Target sequence, a GIY-YIG domain-containing protein from Bacillaceae: MIQEFQTPPAHHLYYAIFLLIEKECEVEIGKLGTYSFQRGVYVYVGSAKRNLKKRIERHICIEKKKRWHMDYIRPYGTILKIITYDDSLSECELAGKFIAKGKILVPRMGSSDCKCPSHFIYLGTPALPLTDEYIKSFNYK

Starting binder sequence, a nanobody (VHH): QLQLVESGGGLVQAGGSMRLSCAASRNINNAVVGWHRQAPGKQRELVADILDGYTYYADSVKGRFTISRDNTKNTVYLQMNSLKVEDTAVYYCAAYDFRAGEDYWGQGTQVTVSS

Predicted starting complex, target first:
Amino acid sequence: MIQEFQTPPAHHLYYAIFLLIEKECEVEIGKLGTYSFQRGVYVYVGSAKRNLKKRIERHICIEKKKRWHMDYIRPYGTILKIITYDDSLSECELAGKFIAKGKILVPRMGSSDCKCPSHFIYLGTPALPLTDEYIKSFNYK
Amino acid sequence: QLQLVESGGGLVQAGGSMRLSCAASRNINNAVVGWHRQAPGKQRELVADILDGYTYYADSVKGRFTISRDNTKNTVYLQMNSLKVEDTAVYYCAAYDFRAGEDYWGQGTQVTVSS
């Protein structure tokens, strides 16, 4: 288990957080309403202009006052991977790459600042089993 | 597109060792990569996989097999020691690439363990 997120490169501004939802669930996502979430891997795309590491560490934490749409779904899943990006693509262009391959279950989730259909994208259930032994890398009690 | 090419299979006597290699056509830093096997008449089963520094092994191979990865060569290895006849199978390299959101499979390499 990786218990600490490593400091990303200083020039990185964007991130993709891959969340595994192991059991179908219904979740109220702030003011967006209540949605059903299938089992599978989801990606949440976001940015932080200052202190990217702290922003990501906050997303890893489950126990927190809810502020972003991601905060509502976080307790229902296990973070599998976090990837950070420089600014060669915009946040919306990055989200668009995942949208092209995935499915939007919650319109406008995480994308209130832009015209993207969503920044939380369902990527499906991988054919490869993702086991609990290494899935625990970013989870806290 | 990610291509995976297995090598290193063949015939080996029981108790012997063999190393399989899986060469990826691009970097695999953001992928779960592993080995599956399928014996005649059996379903494909996960043998071992690796994500970052974490590994998983099926119970039937724990202590005998070791998976490792060299990201500078885009290659994943399966070291197989103390081989048994029941390890006879086609071994497939497979990857789930988080950036792509897709699974990729190699063509497989035959491992035959003779008594």

The site combined a patch of target strands, including Phe18, Leu80, Lys81, Ile83 and Tyr85, with a target loop spanning Pro126 to Tyr134 and a helix bearing target Lys101. The starting nanobody engaged it through all three complementarity-determining regions (CDRs) and part of its framework.

Numbering is sequential along each chain and follows no antibody scheme; residues belong to the binder unless marked as the target's. All structures and effects were computed from modelled interfaces, and none was measured experimentally. Each mutant was built on, and compared with, the current lead, the best design up to that point.

## Mutant 1: positions 54, 98 and 103

Combining p.Tyr54Ser in CDR2 with p.Phe98Leu and p.Asp103Glu in CDR3 made predicted affinity fall sharply. Tyr54 had rested against target Met1 and Tyr134, Phe98 against target Phe18, Leu80 and Lys81, and Asp103 against target Pro126 and Ala127. The mutant could not be placed reliably, so its contacts could not show which change mattered.

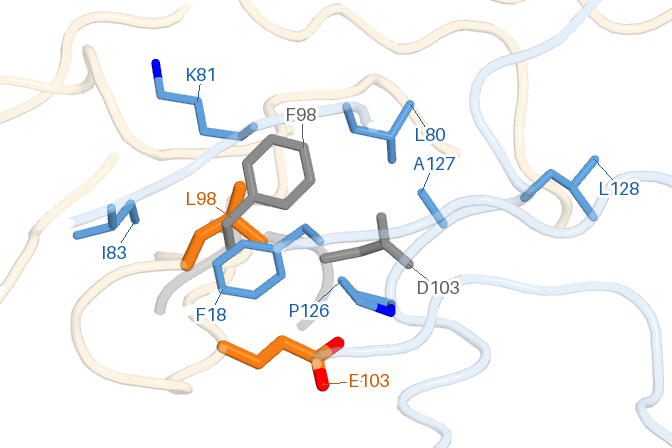
Substitutions p.Phe98Leu and p.Asp103Glu, with old side chains in gray, new ones in orange, and target residues including Phe18, Lys81 and Ala127 in blue. These views use one predicted model apiece and draw its polar contacts as dashes; the text counts only contacts that most of the models share.

## Mutant 2: position 98

On its own, p.Phe98Tyr was predicted to impair binding severely. Phenylalanine had lain against target Phe18, Leu80 and Lys81, whereas tyrosine yielded no dependable complex. The residues differ only by a hydroxyl, suggesting that this largely nonpolar patch lacked either room or a hydrogen-bonding partner for it.

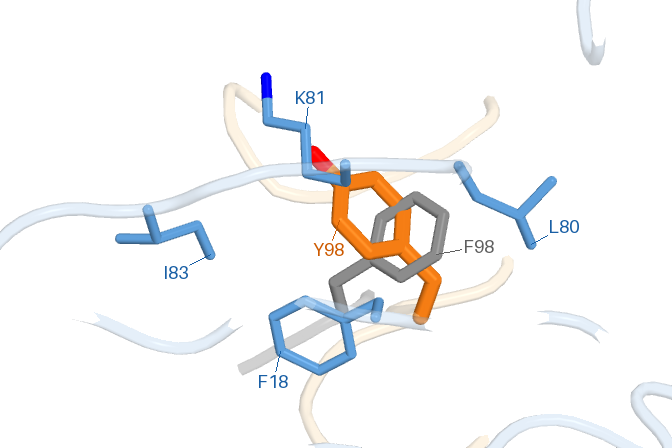
Substitution p.Phe98Tyr laid onto the earlier design's pose, beside target Phe18, Leu80, Lys81 and Ile83.

## Mutant 3: position 103

With p.Asp103Glu alone, predicted affinity rose, and the mutant became the current lead. Glutamate preserved the packing against target Pro126 and Ala127 and the hydrogen bond to the latter's backbone, while also bonding to the backbone of target Leu128. Its extra methylene probably supplied the reach, outweighing the loss of contact between Ala94 and target Leu128.

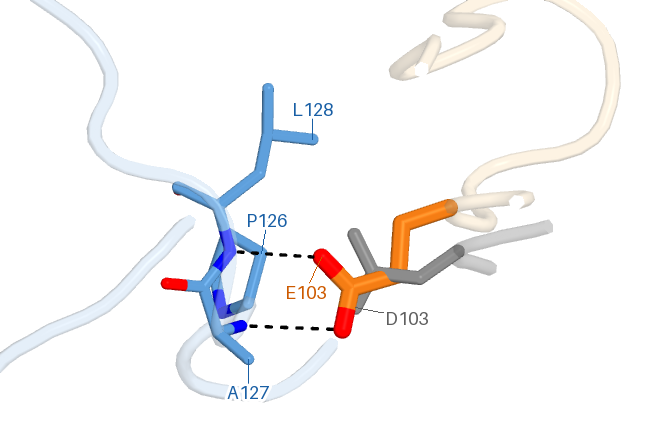
Substitution p.Asp103Glu beside target Pro126, Ala127 and Leu128.

## Mutant 4: positions 30 and 56

The pair p.Asn30Ile in CDR1 and p.Tyr56Thr in CDR2 sent computed binding far down. In the current lead, Asn30 met target Lys81 and Ile83, and Tyr56 met target Glu133. No trustworthy arrangement emerged for the mutant; replacing either the polar amide or the broad ring with a β-branched side chain could have been responsible.

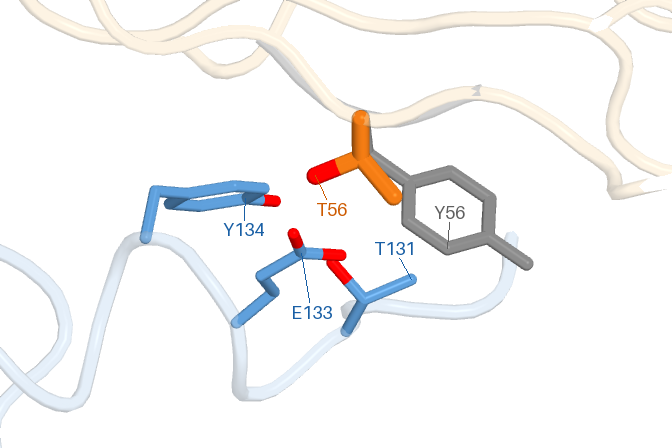
Substitution p.Tyr56Thr superimposed on the earlier pose, with target Thr131, Glu133 and Tyr134.

## Mutant 5: positions 30 and 100

When p.Asn30Phe accompanied p.Ala100Gly in CDR3, predicted affinity decreased greatly. Asn30 had adjoined target Lys81 and Ile83, and the Ala100 backbone had hydrogen-bonded to target Lys101. A bulky ring may have crowded the strands, or glycine may have loosened CDR3, but the mutant's uncertain placement left both ideas untested.

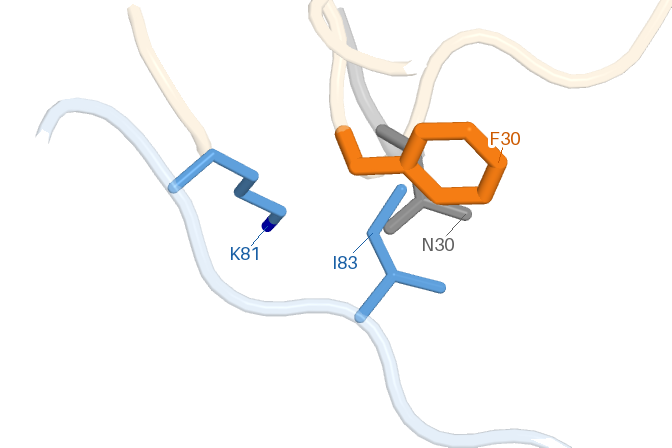
Substitution p.Asn30Phe laid onto the earlier pose, near target Lys81 and Ile83.

## Mutant 6: positions 49, 54 and 99

Together, p.Asp49Lys and p.Tyr54Gly in CDR2 and p.Arg99Phe in CDR3 were predicted to impair binding heavily. The original residues had contacted target Tyr134, Gln3 and Ile83, respectively. One charge was reversed, another removed and a flexible glycine introduced, and without a credible model of the complex these effects remained inseparable.

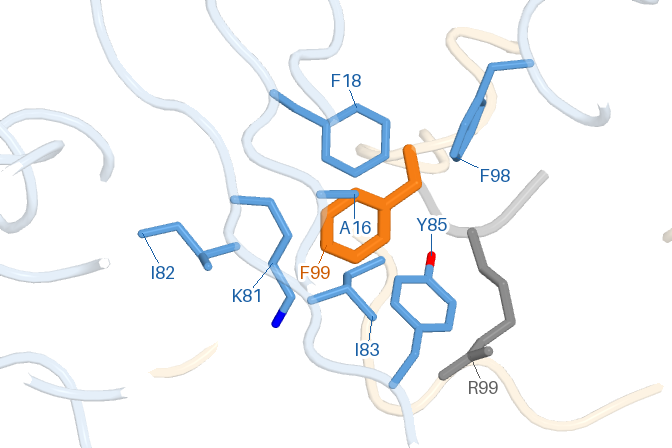
Substitution p.Arg99Phe overlaid on the earlier pose, with target Phe18, Ile83, Tyr85 and Phe98.

## Mutant 7: positions 54, 96 and 98

After p.Tyr54Ser and the CDR3 substitutions p.Tyr96Phe and p.Phe98Leu, computed binding went down steeply. The nanobody shifted, and Ser54 gave up tyrosine's contact with target Gln3. Phe96 kept target Val41 and Pro126 but exchanged target Leu128 for Leu123, while Leu98 no longer reached target Leu80. New hydrogen bonds from CDR1 to target Lys81 apparently could not offset the lost packing.

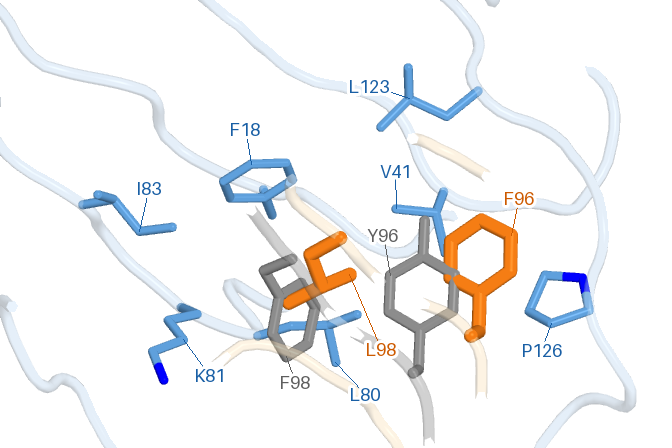
Substitutions p.Phe98Leu and p.Tyr96Phe among target Phe18, Val41, Leu80, Leu123 and Pro126.

## Mutant 8: positions 54 and 101

Pairing p.Tyr54Phe with p.Gly101Ser in CDR3 decreased predicted affinity. The ring at position 54 moved from target Gln3 to target Tyr134. Gly101 had only grazed target Leu123, whereas serine lay against Phe98 of the target. A hydroxyl may have been unwelcome in those nonpolar surroundings, although neither substitution was tested alone.

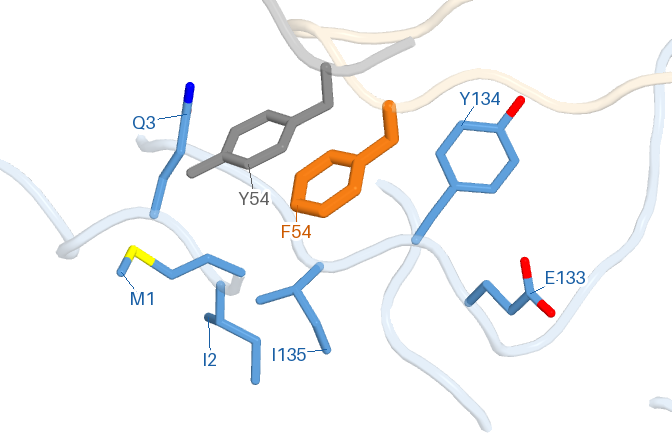
Substitution p.Tyr54Phe with target Met1, Gln3 and Tyr134.

## Mutant 9: positions 51 and 96

With p.Leu51Val in CDR2 and p.Tyr96Lys, predicted affinity fell a long way. Leu51 had leaned on target Tyr134, and Tyr96 on target Val41, Pro126 and Leu128. The new contacts could not be established, but a charge in that hydrophobic cluster was plausibly costly, as was valine's shorter reach.

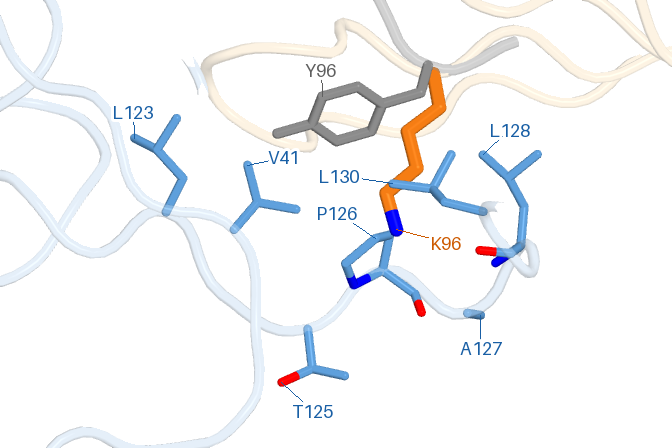
Substitution p.Tyr96Lys placed on the earlier pose, among target Val41, Leu123, Pro126 and Leu128.

## Mutant 10: positions 30, 94 and 103

Introducing p.Asn30Gln with p.Ala94Leu and p.Glu103Ile in CDR3 caused a large decrease in predicted affinity. Asn30 had met target Lys81 and Ile83, Ala94 had skimmed target Leu128, and Glu103 had bonded to the target loop's backbone. No reliable complex was obtained. Isoleucine's side chain cannot form those hydrogen bonds, though added bulk at the other positions may also have contributed.

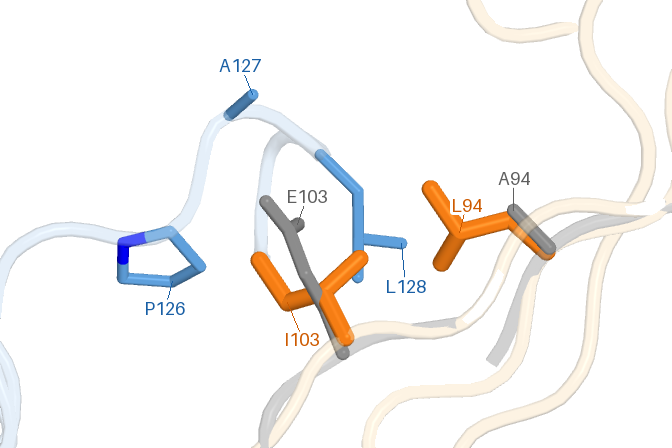
Substitutions p.Glu103Ile and p.Ala94Leu laid onto the earlier pose, beside target Pro126, Ala127 and Leu128.

## Mutant 11: positions 54 and 99

The combination of p.Tyr54Ser and p.Arg99Glu increased predicted affinity, and both joined Glu103 in the current lead. Ser54 replaced packing against target Gln3 with a hydrogen bond and touched target Met1. Glu99 kept arginine's contact with target Ile83, added target Tyr85 and Phe98, and hydrogen-bonded to that tyrosine and, through its backbone, to target Lys101. These gains seemingly outweighed losing the salt bridge from Glu102 to target Lys101 and the packing of His36 against target Leu128, but neither substitution could be credited separately.

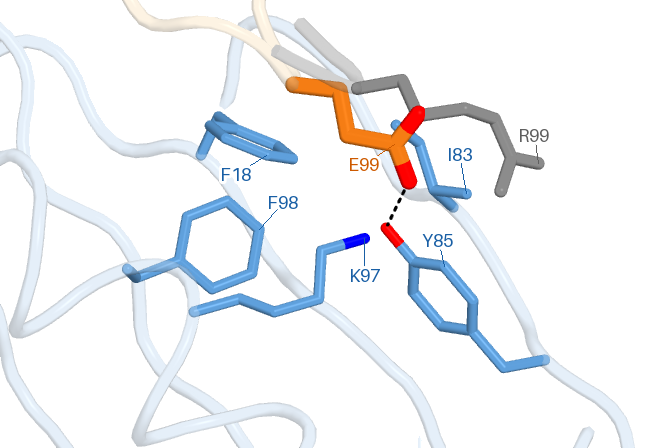
Substitution p.Arg99Glu with target Ile83, Tyr85 and Phe98.

## Mutant 12: positions 53, 95 and 101

On adding p.Gly53Ser in CDR2 and p.Ala95Leu and p.Gly101Ala in CDR3, computed binding went up, and all three were carried forward. Positions 53 and 95 remained marginal to the interface, whereas the new methyl of Ala101 settled against target Leu123. Nearby, Tyr56 replaced Leu51 against target Tyr134, and Ala100 took over from Glu99 in bonding to target Lys101. Closer packing or stiffer loops after the removal of glycines could explain the joint effect.

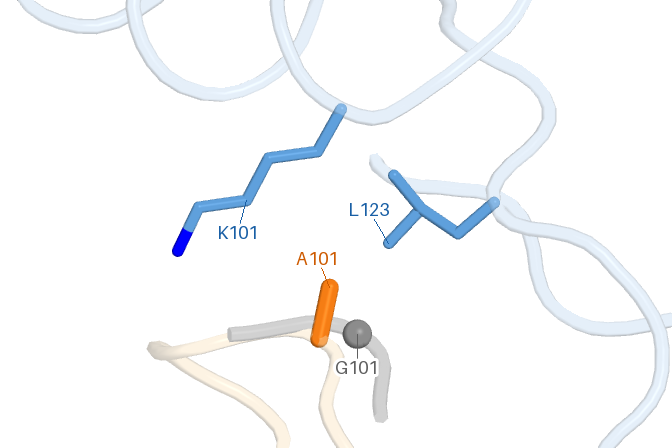
Substitution p.Gly101Ala near target Lys101 and Leu123.

## Mutant 13: position 98

Tested singly, p.Phe98Leu made predicted affinity fall sharply. Leucine retained target Phe18 and Lys81 but lost target Leu80, and contacts made by Tyr56, Tyr96 and Ala100 also disappeared. Alongside the tyrosine result, this implied a patch fitted to an unsubstituted phenyl ring. It also made Leu98 a likely contributor to the losses in mutants 1 and 7.

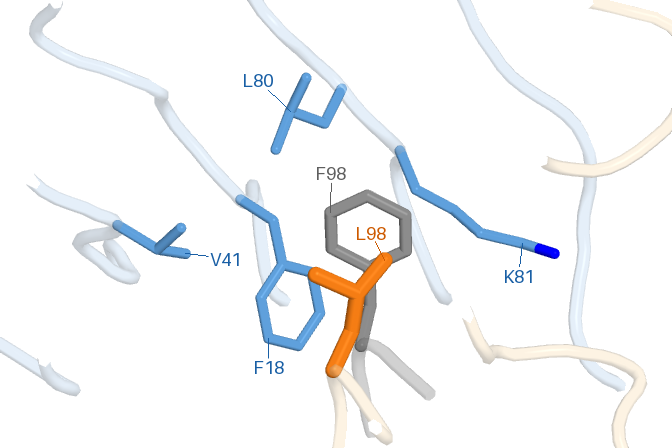
Substitution p.Phe98Leu among target Phe18, Val41, Leu80 and Lys81.

## Mutant 14: position 32

In CDR1, p.Val32Gln was predicted to impair binding. Valine had only brushed target Leu130, and glutamine scarcely reached target Tyr134, so direct contacts explained little. The effect may have been indirect, since Glu99 parted from target Ile83 and Ala100 lost its backbone hydrogen bond to target Lys101.

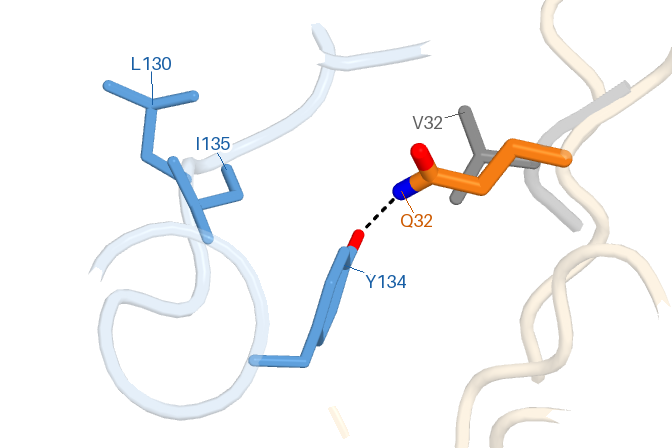
Substitution p.Val32Gln beside target Leu130, Tyr134 and Ile135.

## Mutant 15: positions 52 and 94

For p.Asp52Leu in CDR2 together with p.Ala94Tyr, computed binding went down drastically. Asp52 had formed a salt bridge with target Lys81 and a hydrogen bond with target Gln3, neither possible for leucine's side chain. Tyrosine may also have been too large for alanine's place near target Leu128. With the mutant's orientation unresolved, either explanation remained possible.

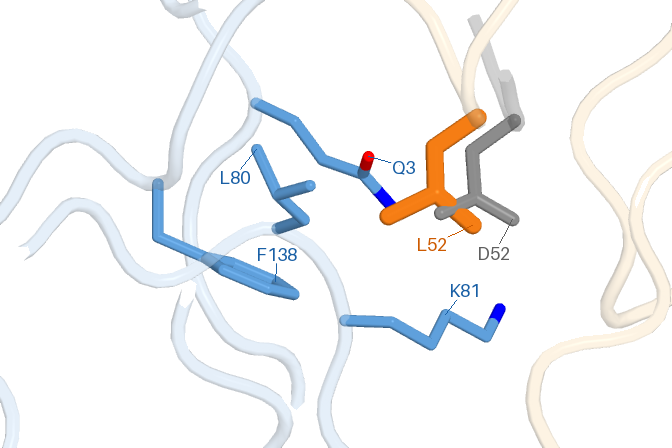
Substitution p.Asp52Leu overlaid on the earlier pose, with target Gln3, Leu80 and Lys81.

## Mutant 16: positions 29 and 52

Making p.Asn29Arg in CDR1 alongside p.Asp52Glu left predicted affinity essentially unchanged, and the current lead was retained. Arg29 lacked asparagine's backbone hydrogen bond to target Lys81, while Glu52 lost the bond to target Gln3 but preserved the salt bridge to target Lys81. The charge pairing may therefore have mattered more than those hydrogen bonds.

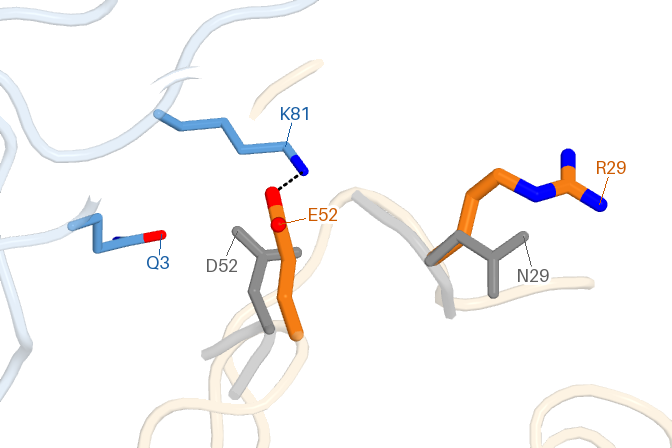
Substitutions p.Asp52Glu and p.Asn29Arg with target Gln3 and Lys81.

## Mutant 17: positions 49, 51 and 95

With p.Asp49Lys, p.Leu51Ile and p.Leu95Phe, predicted affinity decreased. Unlike the barely engaged aspartate, Lys49 formed a salt bridge with target Asp132 and a hydrogen bond to the backbone of target Pro129. Residue 51 moved from target Ile135 to target Lys81, and residue 95 stayed peripheral. Tyr96 lost target Leu128 and Ala100 its bond to target Lys101, suggesting that the new polar contacts came at the expense of CDR3's fit.

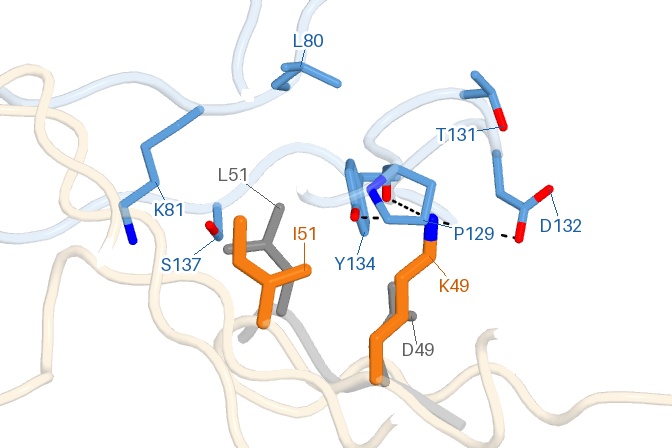
Substitutions p.Asp49Lys and p.Leu51Ile with target Lys81, Pro129, Asp132 and Tyr134.

## Mutant 18: positions 32, 96 and 99

Jointly, p.Val32Gln, p.Tyr96Phe and p.Glu99Tyr were predicted to impair binding severely. Gln32 engaged target Leu128 and Tyr134 where valine had made little contact, and Phe96 preserved the packing against target Pro126 and Leu128. Tyr99 stayed against target Ile83 and Tyr85 without glutamate's hydrogen bond. Bonds from Ala100 to target Lys101 and from Glu103 to target Leu128 also vanished, so erosion of CDR3's polar network was a plausible cause.

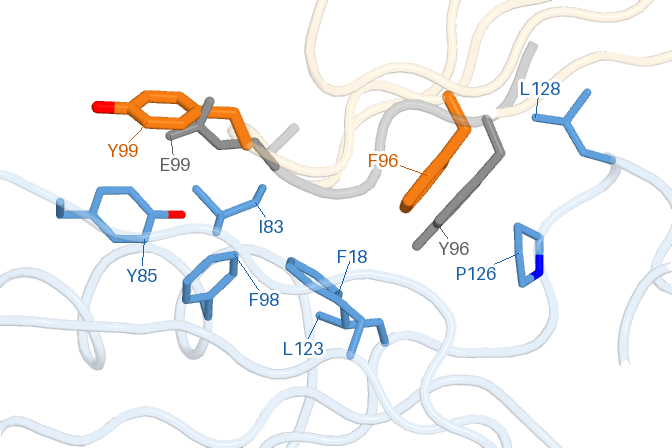
Substitutions p.Glu99Tyr and p.Tyr96Phe among target Ile83, Tyr85, Pro126 and Leu128.

## The resulting design and the target's preferences

Mutant 12 was the best design overall, with predicted affinity far above that of the start. It carried p.Gly53Ser, p.Tyr54Ser, p.Ala95Leu, p.Arg99Glu, p.Gly101Ala and p.Asp103Glu, and its interface was modelled with confidence.

Final binder sequence: QLQLVESGGGLVQAGGSMRLSCAASRNINNAVVGWHRQAPGKQRELVADILDSSTYYADSVKGRFTISRDNTKNTVYLQMNSLKVEDTAVYYCALYDFEAAEEYWGQGTQVTVSS

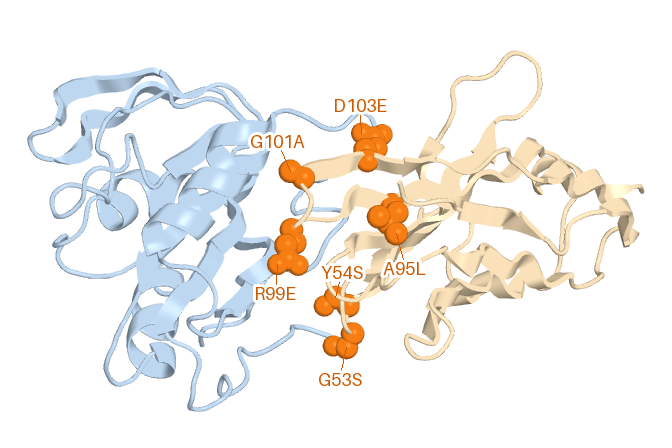
The whole final complex, with the target in pale blue, the binder in pale orange and side chains that differ from the start as orange spheres.

The predictions favored a binder anchored through CDR3. The clearest preferences, each isolated by single substitutions, were phenylalanine at 98 against target Phe18, Leu80 and Lys81, glutamate at 103 reaching the backbone of target Ala127 and Leu128, and valine over glutamine at 32. Combined substitutions gave more tentative support to tyrosine at 96 on the target loop, glutamate at 99 bonding to target Tyr85, an acidic residue at 52 facing target Lys81, asparagine at 30, and the small residues serine at 54 and alanine at 101.

The predictions argued most firmly against leucine or tyrosine at 98 and, less certainly, against bulk at 30 or 94, a positive charge at 96 and nonpolar replacements for the acids at 52 and 103. They favored new polar contacts where the aromatic packing of CDR3 remained intact.